# Two Helices Against a B5 Domain: A Design Walk-Through

The target is the B5 domain of the phenylalanine–tRNA ligase beta subunit from *Thermosynechococcus vestitus*, and the binder is a 72-residue minibinder. The structures are models, and whether each change helped, hurt or left binding alone was also judged by computation, not measured.

Target sequence: PLERTLTLRLEQVHRLLGAVVSEAEDSDEPAYLDPETVEELLSRLGFHLSRQETLEDELVVWSVTVPPYRFRDIEREVDLIEEIARLYGYDRFEE

Starting binder sequence: QEEEEKKEFFRFKRRMRMFLFMLRRMLKFARYAMENGEDPEIAEKAYEFLLPQYDRVVDFFFDFLDAYEKAQ

Predicted starting complex, target first:
């Protein structure tokens, strides 16, 4: 069976999806998806994430294993980001 | 004026993101039809047409984001 490995960068998740909607008060500081949420969402969809060593501790990068049954529709990083957005909820991101 | 430009940027970004995701769904449907549909040859032509469009939109979207960030 075919497997694919992709690099997923938390920075690109934040870049494409933007901040998440804050429920409580009007905060001036944006909130973004945290690494644990990304891991939980993609793990539920059958992906295996392995956190990569980076030169900077604040940079979060994963090696993501795409299972064979998703080989045909998950070909690049942006595909993973859409899956994150879809499962999390498109309407939960700020404009 | 700056705040209004930010609102326009985020509005456009959201629209582009939705368009990109729509193209991805069309591509996924075409691939599914190639494997499971009644007319796989037609589905293959649709896939071959859509794939470069999707790639072009992905490149445009990242170029758009790069341009905005550079202007900040």
């Amino acid at each position: 069976p075919l497997e694919r490995t992709l690099t997923l960068r938390l920075e690109q998740v934040h870049r494409l999806l933007g901040a998440v909607v804050s429920e409580a008060e009007d905060s001036d500081e944006p909130a973004y998806l945290d690494p644990e949420t990304v891991e939980e969402l993609l793990s539920r969809l059958g992906f295996h994430l392995s956190r990569q060593e980076t030169l900077e501790d604040e940079l979060v990068v994963w090696s993501v294993t795409v299972p064979p049954y998703r080989f045909r529709d998950i070909e690049r990083e942006v595909d993973l980001i859409e899956e994150i957005a879809r499962l999390y909820g498109y309407d939960r991101f700020e404009e | 004026q700056e705040e209004e430009e930010k609102k326009e940027f985020f509005r456009f970004k959201r629209r582009m993101r939705m368009f990109l995701f729509m193209l991805r769904r069309m591509l996924k449907f075409a691939r599914y039809a190639m494997e499971n549909g009644e007319d796989p040859e037609i589905a293959e032509k649709a896939y071959e047409f859509l794939l470069p469009q999707y790639d072009r939109v992905v490149d445009f979207f990242f170029d758009f984001l790069d341009a905005y960030e550079k202007a900040q």

## The middle of helix 1

The first design combined F21L + R24Y, and it ranked far worse than the starting binder, which remained the incumbent. In the incumbent, Phe21 packed on the target's Glu82, Ala85 and Tyr90, while Arg24 formed salt bridges with Asp79, Glu82 and Glu83. The new model settled on no reliable placement, so its contacts cannot be read. Losing a positive charge beside those acids may have contributed, but the two changes cannot be separated here.

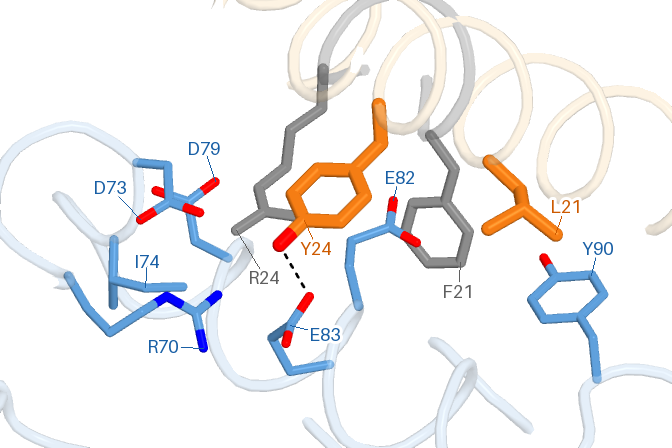
F21L + R24Y with the target's Asp79, Glu82, Glu83 and Tyr90; the old side chains are gray, the new ones orange and the target's residues blue. In every panel, a dashed line is a polar contact in that particular model; the discussion ignores those that don't recur across predictions.

The next design, R24Y + Y47N, also underperformed the incumbent in silico by a wide margin and was set aside. Tyr47, on helix 2, had no steady contact with the target, whereas Arg24 had its salt bridges and a hydrogen bond to the backbone of Asp73. Again the binding pose was lost. The missing charge at position 24 is a plausible cause, though the pairing leaves a role for Y47N open.

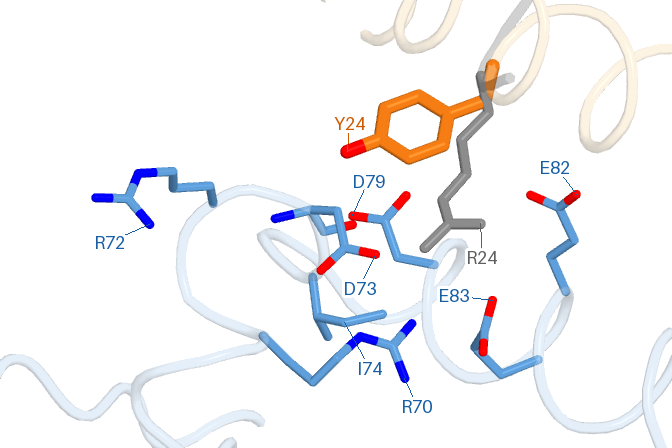
R24Y, laid onto the earlier design's pose, near the target's Asp73, Asp79, Glu82 and Glu83.

## Helix 2 beside Leu16 and Val78

V58Y left predicted binding essentially unchanged, and the incumbent stayed. Val58 sits on helix 2 and packed on the target's Val78; Tyr58 did the same. A larger aromatic side chain can apparently still offer Val78 a nonpolar surface.

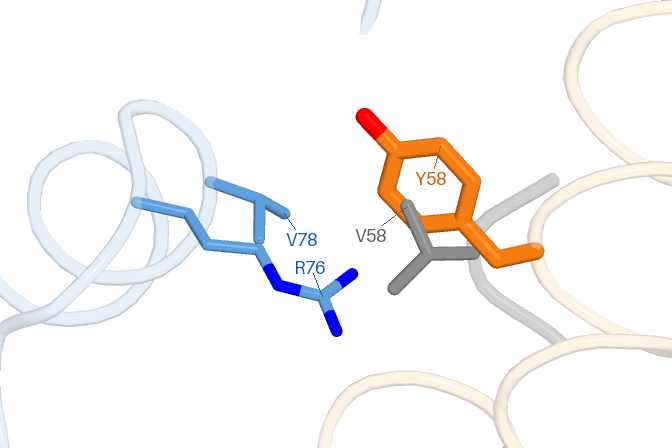
V58Y beside the target's Arg76 and Val78.

With F62Q, predicted affinity again came out about level with the incumbent, which was kept. Phe62, also on helix 2, had packed on the target's Leu16, while Gln62 only grazed Arg15. Losing a greasy contact would normally be a cost, and the contacts do not show what offset it.

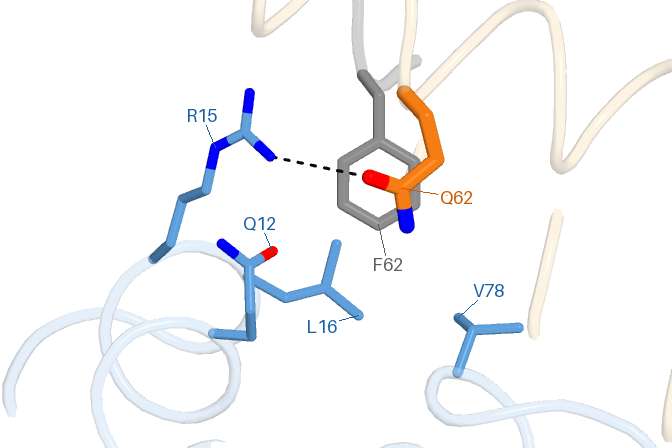
F62Q with the target's Arg15, Leu16 and Val78.

## Helix 1 near Arg15, Leu16 and Leu17

K13I ranked far worse than the incumbent and was not carried forward. Near the start of helix 1, Lys13 made a hydrogen bond to the backbone of the target's Arg15 and packed on Leu16. The model with Ile13 found no dependable pose. Isoleucine is greasy enough for Leu16, but it has neither a positive charge nor a side chain that can hydrogen-bond, which may be why it failed.

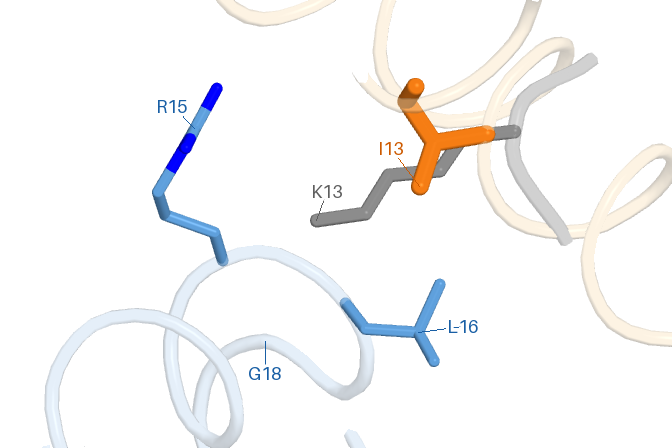
K13I near the target's Arg15, Leu16 and Gly18.

E35D, toward the far end of helix 1, produced no real change in predicted binding, so the incumbent stood. Neither Glu35 nor Asp35 held a steady contact with the target. The swap keeps the negative charge and shortens the side chain slightly, so a neutral result is unsurprising.

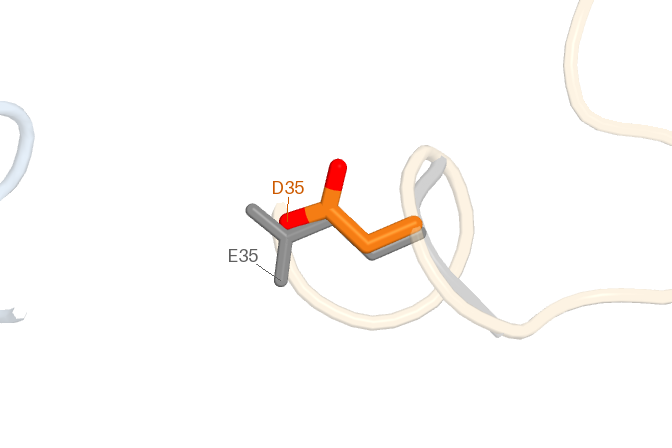
E35D, with the old binder laid onto the new pose and no target residue close enough to be drawn.

R17D made the modelled interface deteriorate severely, and the incumbent was retained. Arg17 had packed on the target's Leu16 and Leu17 and hydrogen-bonded to their backbones. With Asp17, the model no longer gave a trustworthy pose. A short, charged side chain is poorly suited to covering two leucines, which probably explains at least part of the loss.

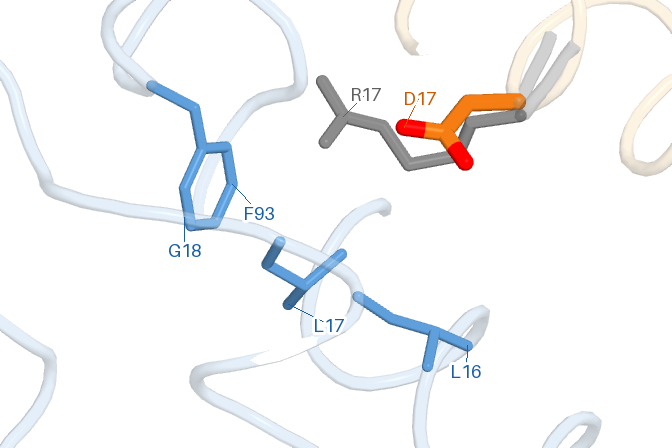
R17D, laid onto the earlier design's pose, near the target's Leu16, Leu17, Gly18 and Phe93.

K13Y returned to position 13 and also ranked far worse, leaving the incumbent in place. The lysine's contacts with Arg15 and Leu16 of the target were no longer modelled reliably. Unlike isoleucine, tyrosine can hydrogen-bond, but it too lacks a positive charge. That shared loss is a reasonable, though unproven, explanation.

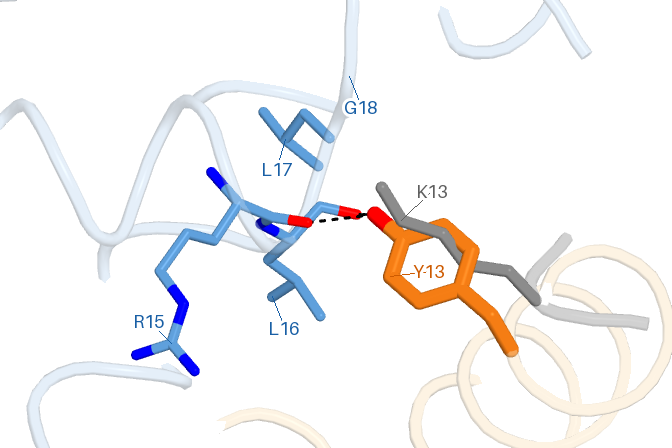
K13Y near the target's Arg15, Leu16, Leu17 and Gly18.

K13R + R17L outperformed the incumbent in silico and replaced it. Arg13 kept the hydrogen bond to the backbone of the target's Arg15 and the packing on Leu16. Leu17 gave up the old hydrogen bonds but still packed on Leu16 and Leu17. Elsewhere, Met18 gained packing on Tyr90, and Lys28 lost a salt bridge with Glu83. A greasy side chain suits the leucines at position 17, but the gain belongs to the pair, since neither change was tested alone.

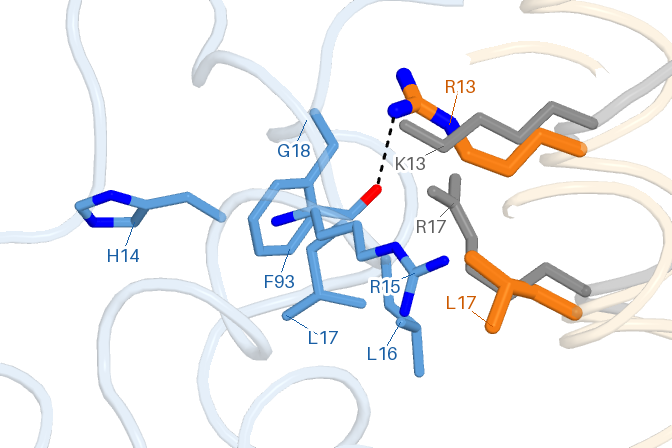
K13R + R17L with the target's Arg15, Leu16, Leu17 and Phe93.

## Lys28, Leu65 and the start of helix 1

K28T + L65P, made on the new incumbent, ranked far worse and was dropped. Lys28 on helix 1 had paired with the target's Asp73, and Leu65 on helix 2 had packed on Arg15 and Leu16. No reliable pose survived. Threonine cannot supply lysine's charge, and proline tends to disrupt helices. Either could be responsible.

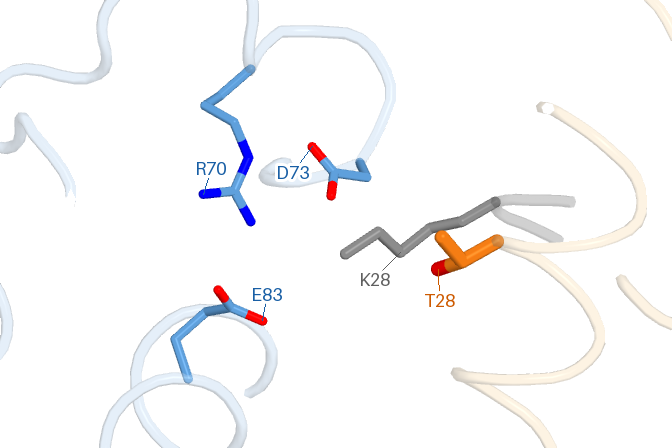
K28T near the target's Arg70, Asp73 and Glu83.

F10S + R13N reduced predicted binding, and the incumbent held. Phe10 had packed on the target's Glu95; Ser10 instead made a hydrogen bond to that residue's backbone. Asn13 kept none of Arg13's steady contacts with Arg15 and Leu16. Lys28 regained its salt bridge with Glu83, but Phe61 on helix 2 lost its packing on Leu16. The loss of Arg13's charge and length fits the earlier failures at position 13, though F10S may share the blame.

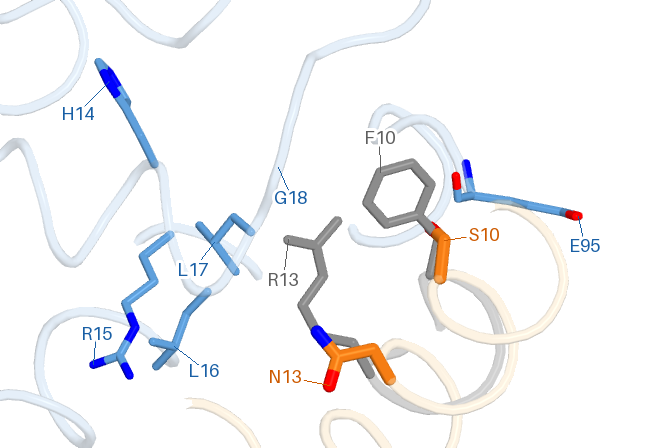
F10S + R13N with the target's Arg15, Leu16, Leu17 and Glu95.

## Helix 1 facing the acids and Tyr90

R25Q improved predicted binding and became the incumbent. Arg25 had only brushed the target's Tyr90, and Gln25 made no steady contact. The modelled gains lay elsewhere: Arg13 added a hydrogen bond to the backbone of Leu16, and Arg14 a salt bridge with Glu95. Phe21 shifted its packing from Tyr90 to Arg86, and Arg24 no longer packed on Glu82. Removing a positive charge that was doing little work may have eased the neighbouring arginines into place.

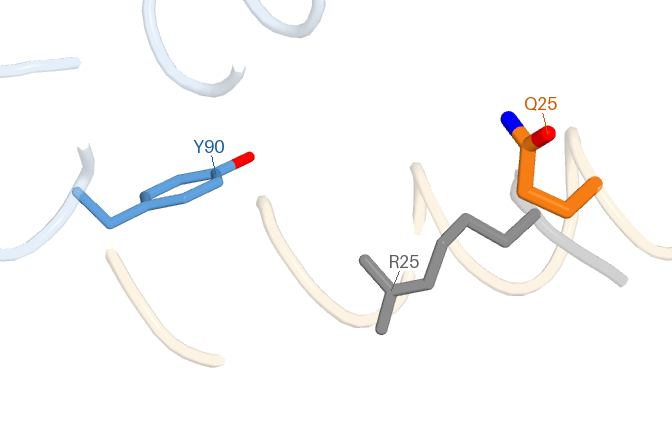
R25Q beside the target's Tyr90.

F12E ranked worse than the incumbent, which was kept. Neither Phe12 nor Glu12 touched the target steadily, so the cause must be indirect. Arg13 lost its packing on the target's Leu16 and its hydrogen bond to that residue's backbone, and Arg14 lost packing on Glu95. Arg14 did gain a hydrogen bond to the backbone of Tyr90, and Phe21 gained packing on Ala85 and Tyr90. Swapping a large aromatic side chain for a charged one may have disturbed the helix, but the contacts do not settle it.

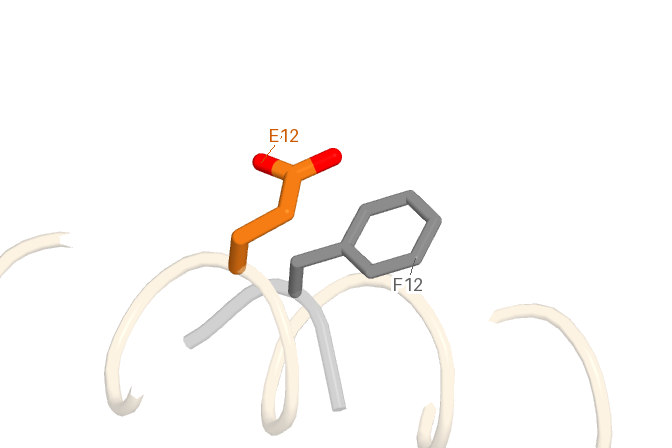
F12E, with no target residue close enough to be drawn.

R24Y, now tested alone, decreased predicted affinity sharply, and the incumbent remained. Arg24 had formed salt bridges with the target's Asp73, Asp79, Glu82 and Glu83. Tyr24 packed on the last three and hydrogen-bonded to Glu83, but it lost Asp73. Arg13 and Arg14 also lost contacts nearby. Neutral tyrosine cannot form salt bridges with this acidic cluster, a likely reason for the drop.

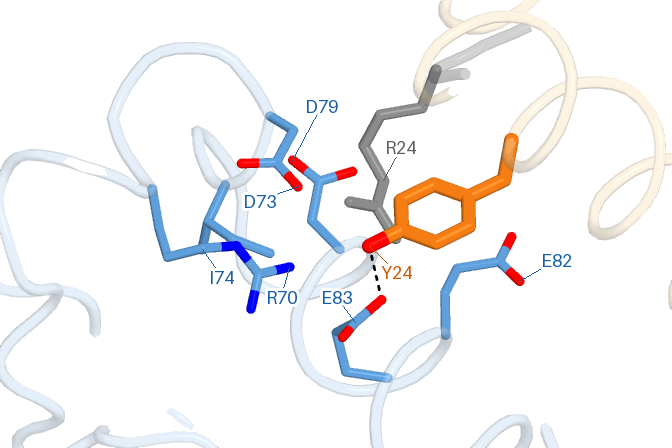
R24Y with the target's Asp73, Asp79, Glu82 and Glu83.

L27K improved the modelled interface, and the design was carried forward as the incumbent. Leu27 had no steady contact; Lys27 lightly touched the target's Glu75, which lies in a loop. The opposite charges may help a little, but so faint a contact hardly accounts for the whole gain.

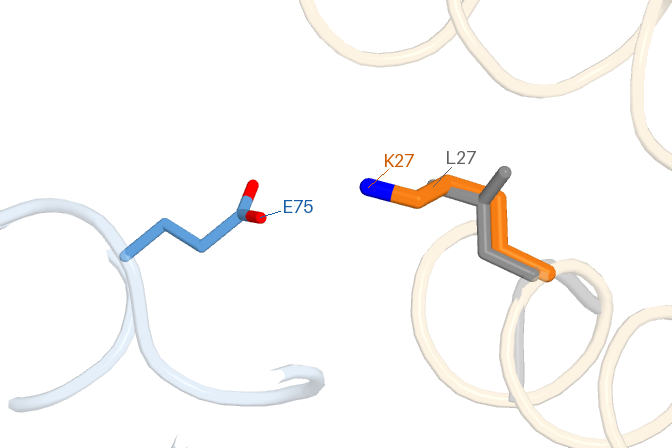
L27K near the target's Glu75.

## Arg24, Phe10 and Leu65

R24K ranked far worse, so the incumbent was unchanged. Lys24 retained salt bridges with the target's Asp79 and Glu82 but lost those with Asp73 and Glu83. Arg11 also lost its salt bridge with Glu95. Both side chains are positive, so charge alone does not seem to be enough; arginine's larger charged group may be better at serving several acids at once.

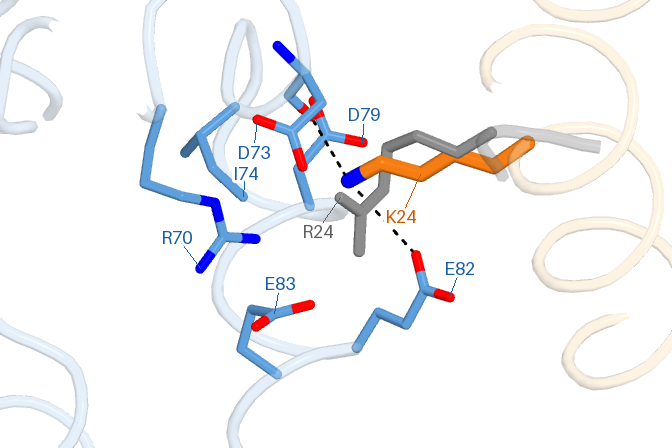
R24K with the target's Asp73, Asp79, Glu82 and Glu83.

F10L underperformed the incumbent by a large margin in silico and was rejected. Both Phe10 and Leu10 packed on the target's Glu95, but Arg11 lost its salt bridge with that residue, and Arg13 lost its hydrogen bond to the backbone of Leu16. The smaller, non-aromatic side chain may support this end of the helix less well, though the contacts do not fully explain so large a drop.

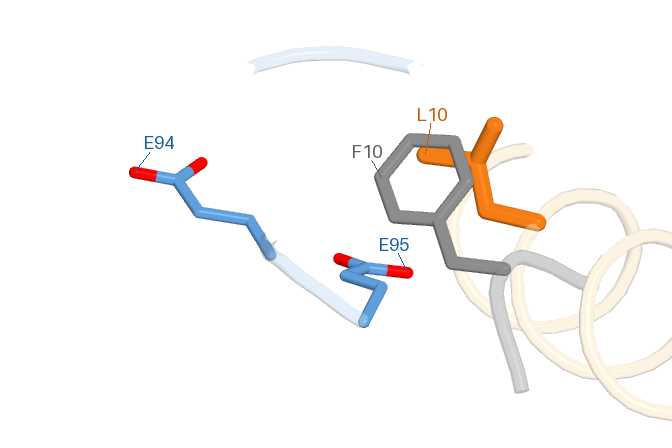
F10L near the target's Glu94 and Glu95.

L65F caused a large fall in predicted binding and was not adopted. Leu65 and Phe65 both packed on the target's Arg15 and Leu16, yet Leu17 on helix 1 lost its packing on Glu82. The bulkier ring may have shifted the helices slightly, but that is only an inference.

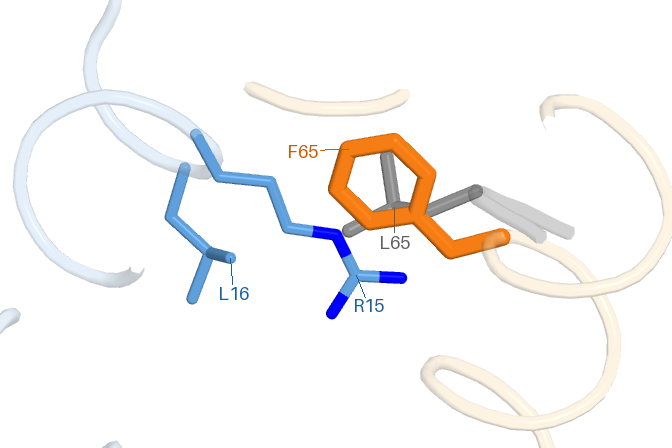
L65F with the target's Arg15 and Leu16.

The overall best was therefore the L27K design, which also carries K13R, R17L and R25Q. It ranked far better than the starting binder.

Final binder sequence: QEEEEKKEFFRFRRRMLMFLFMLRQMKKFARYAMENGEDPEIAEKAYEFLLPQYDRVVDFFFDFLDAYEKAQ

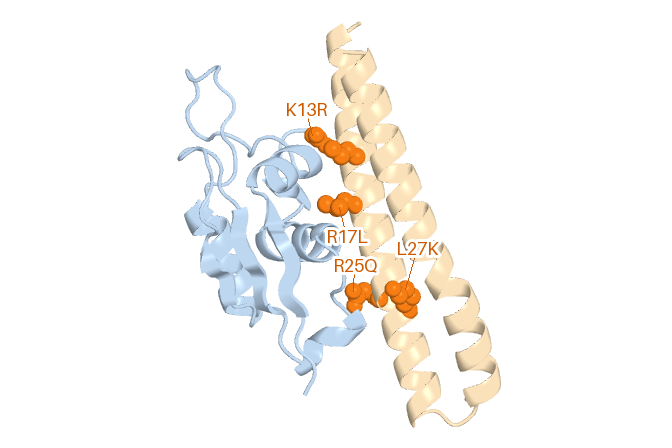
The whole final complex, with the target pale blue, the binder pale orange and the side chains that differ from the start shown as orange spheres.

## What this target wants from a binder

The predictions favor a helix 1 that brings positive charge to the target's acids. Position 24 is the clearest case: it calls for arginine, since tyrosine and even lysine cost dearly. Position 13 favors a long, positive side chain that reaches the backbone of Arg15 and packs on Leu16; isoleucine and tyrosine failed there, and asparagine did poorly alongside F10S. At position 17, leucine worked as part of a pair, while aspartate is best avoided.

Phenylalanine is favored at position 10, beside Glu95, and leucine at position 65, against Arg15 and Leu16. Positions 58 and 62 on helix 2 looked more forgiving, at least in the starting binder. Lys28 pairs with Asp73, but its importance was never isolated.

Residues with little or no direct contact still matter. Glutamine at 25 and lysine at 27 were favored, while glutamate at 12 was not. The main things to avoid are neutral side chains facing the acidic cluster, short or acidic ones facing the leucines, and the assumption that keeping a contact keeps predicted affinity.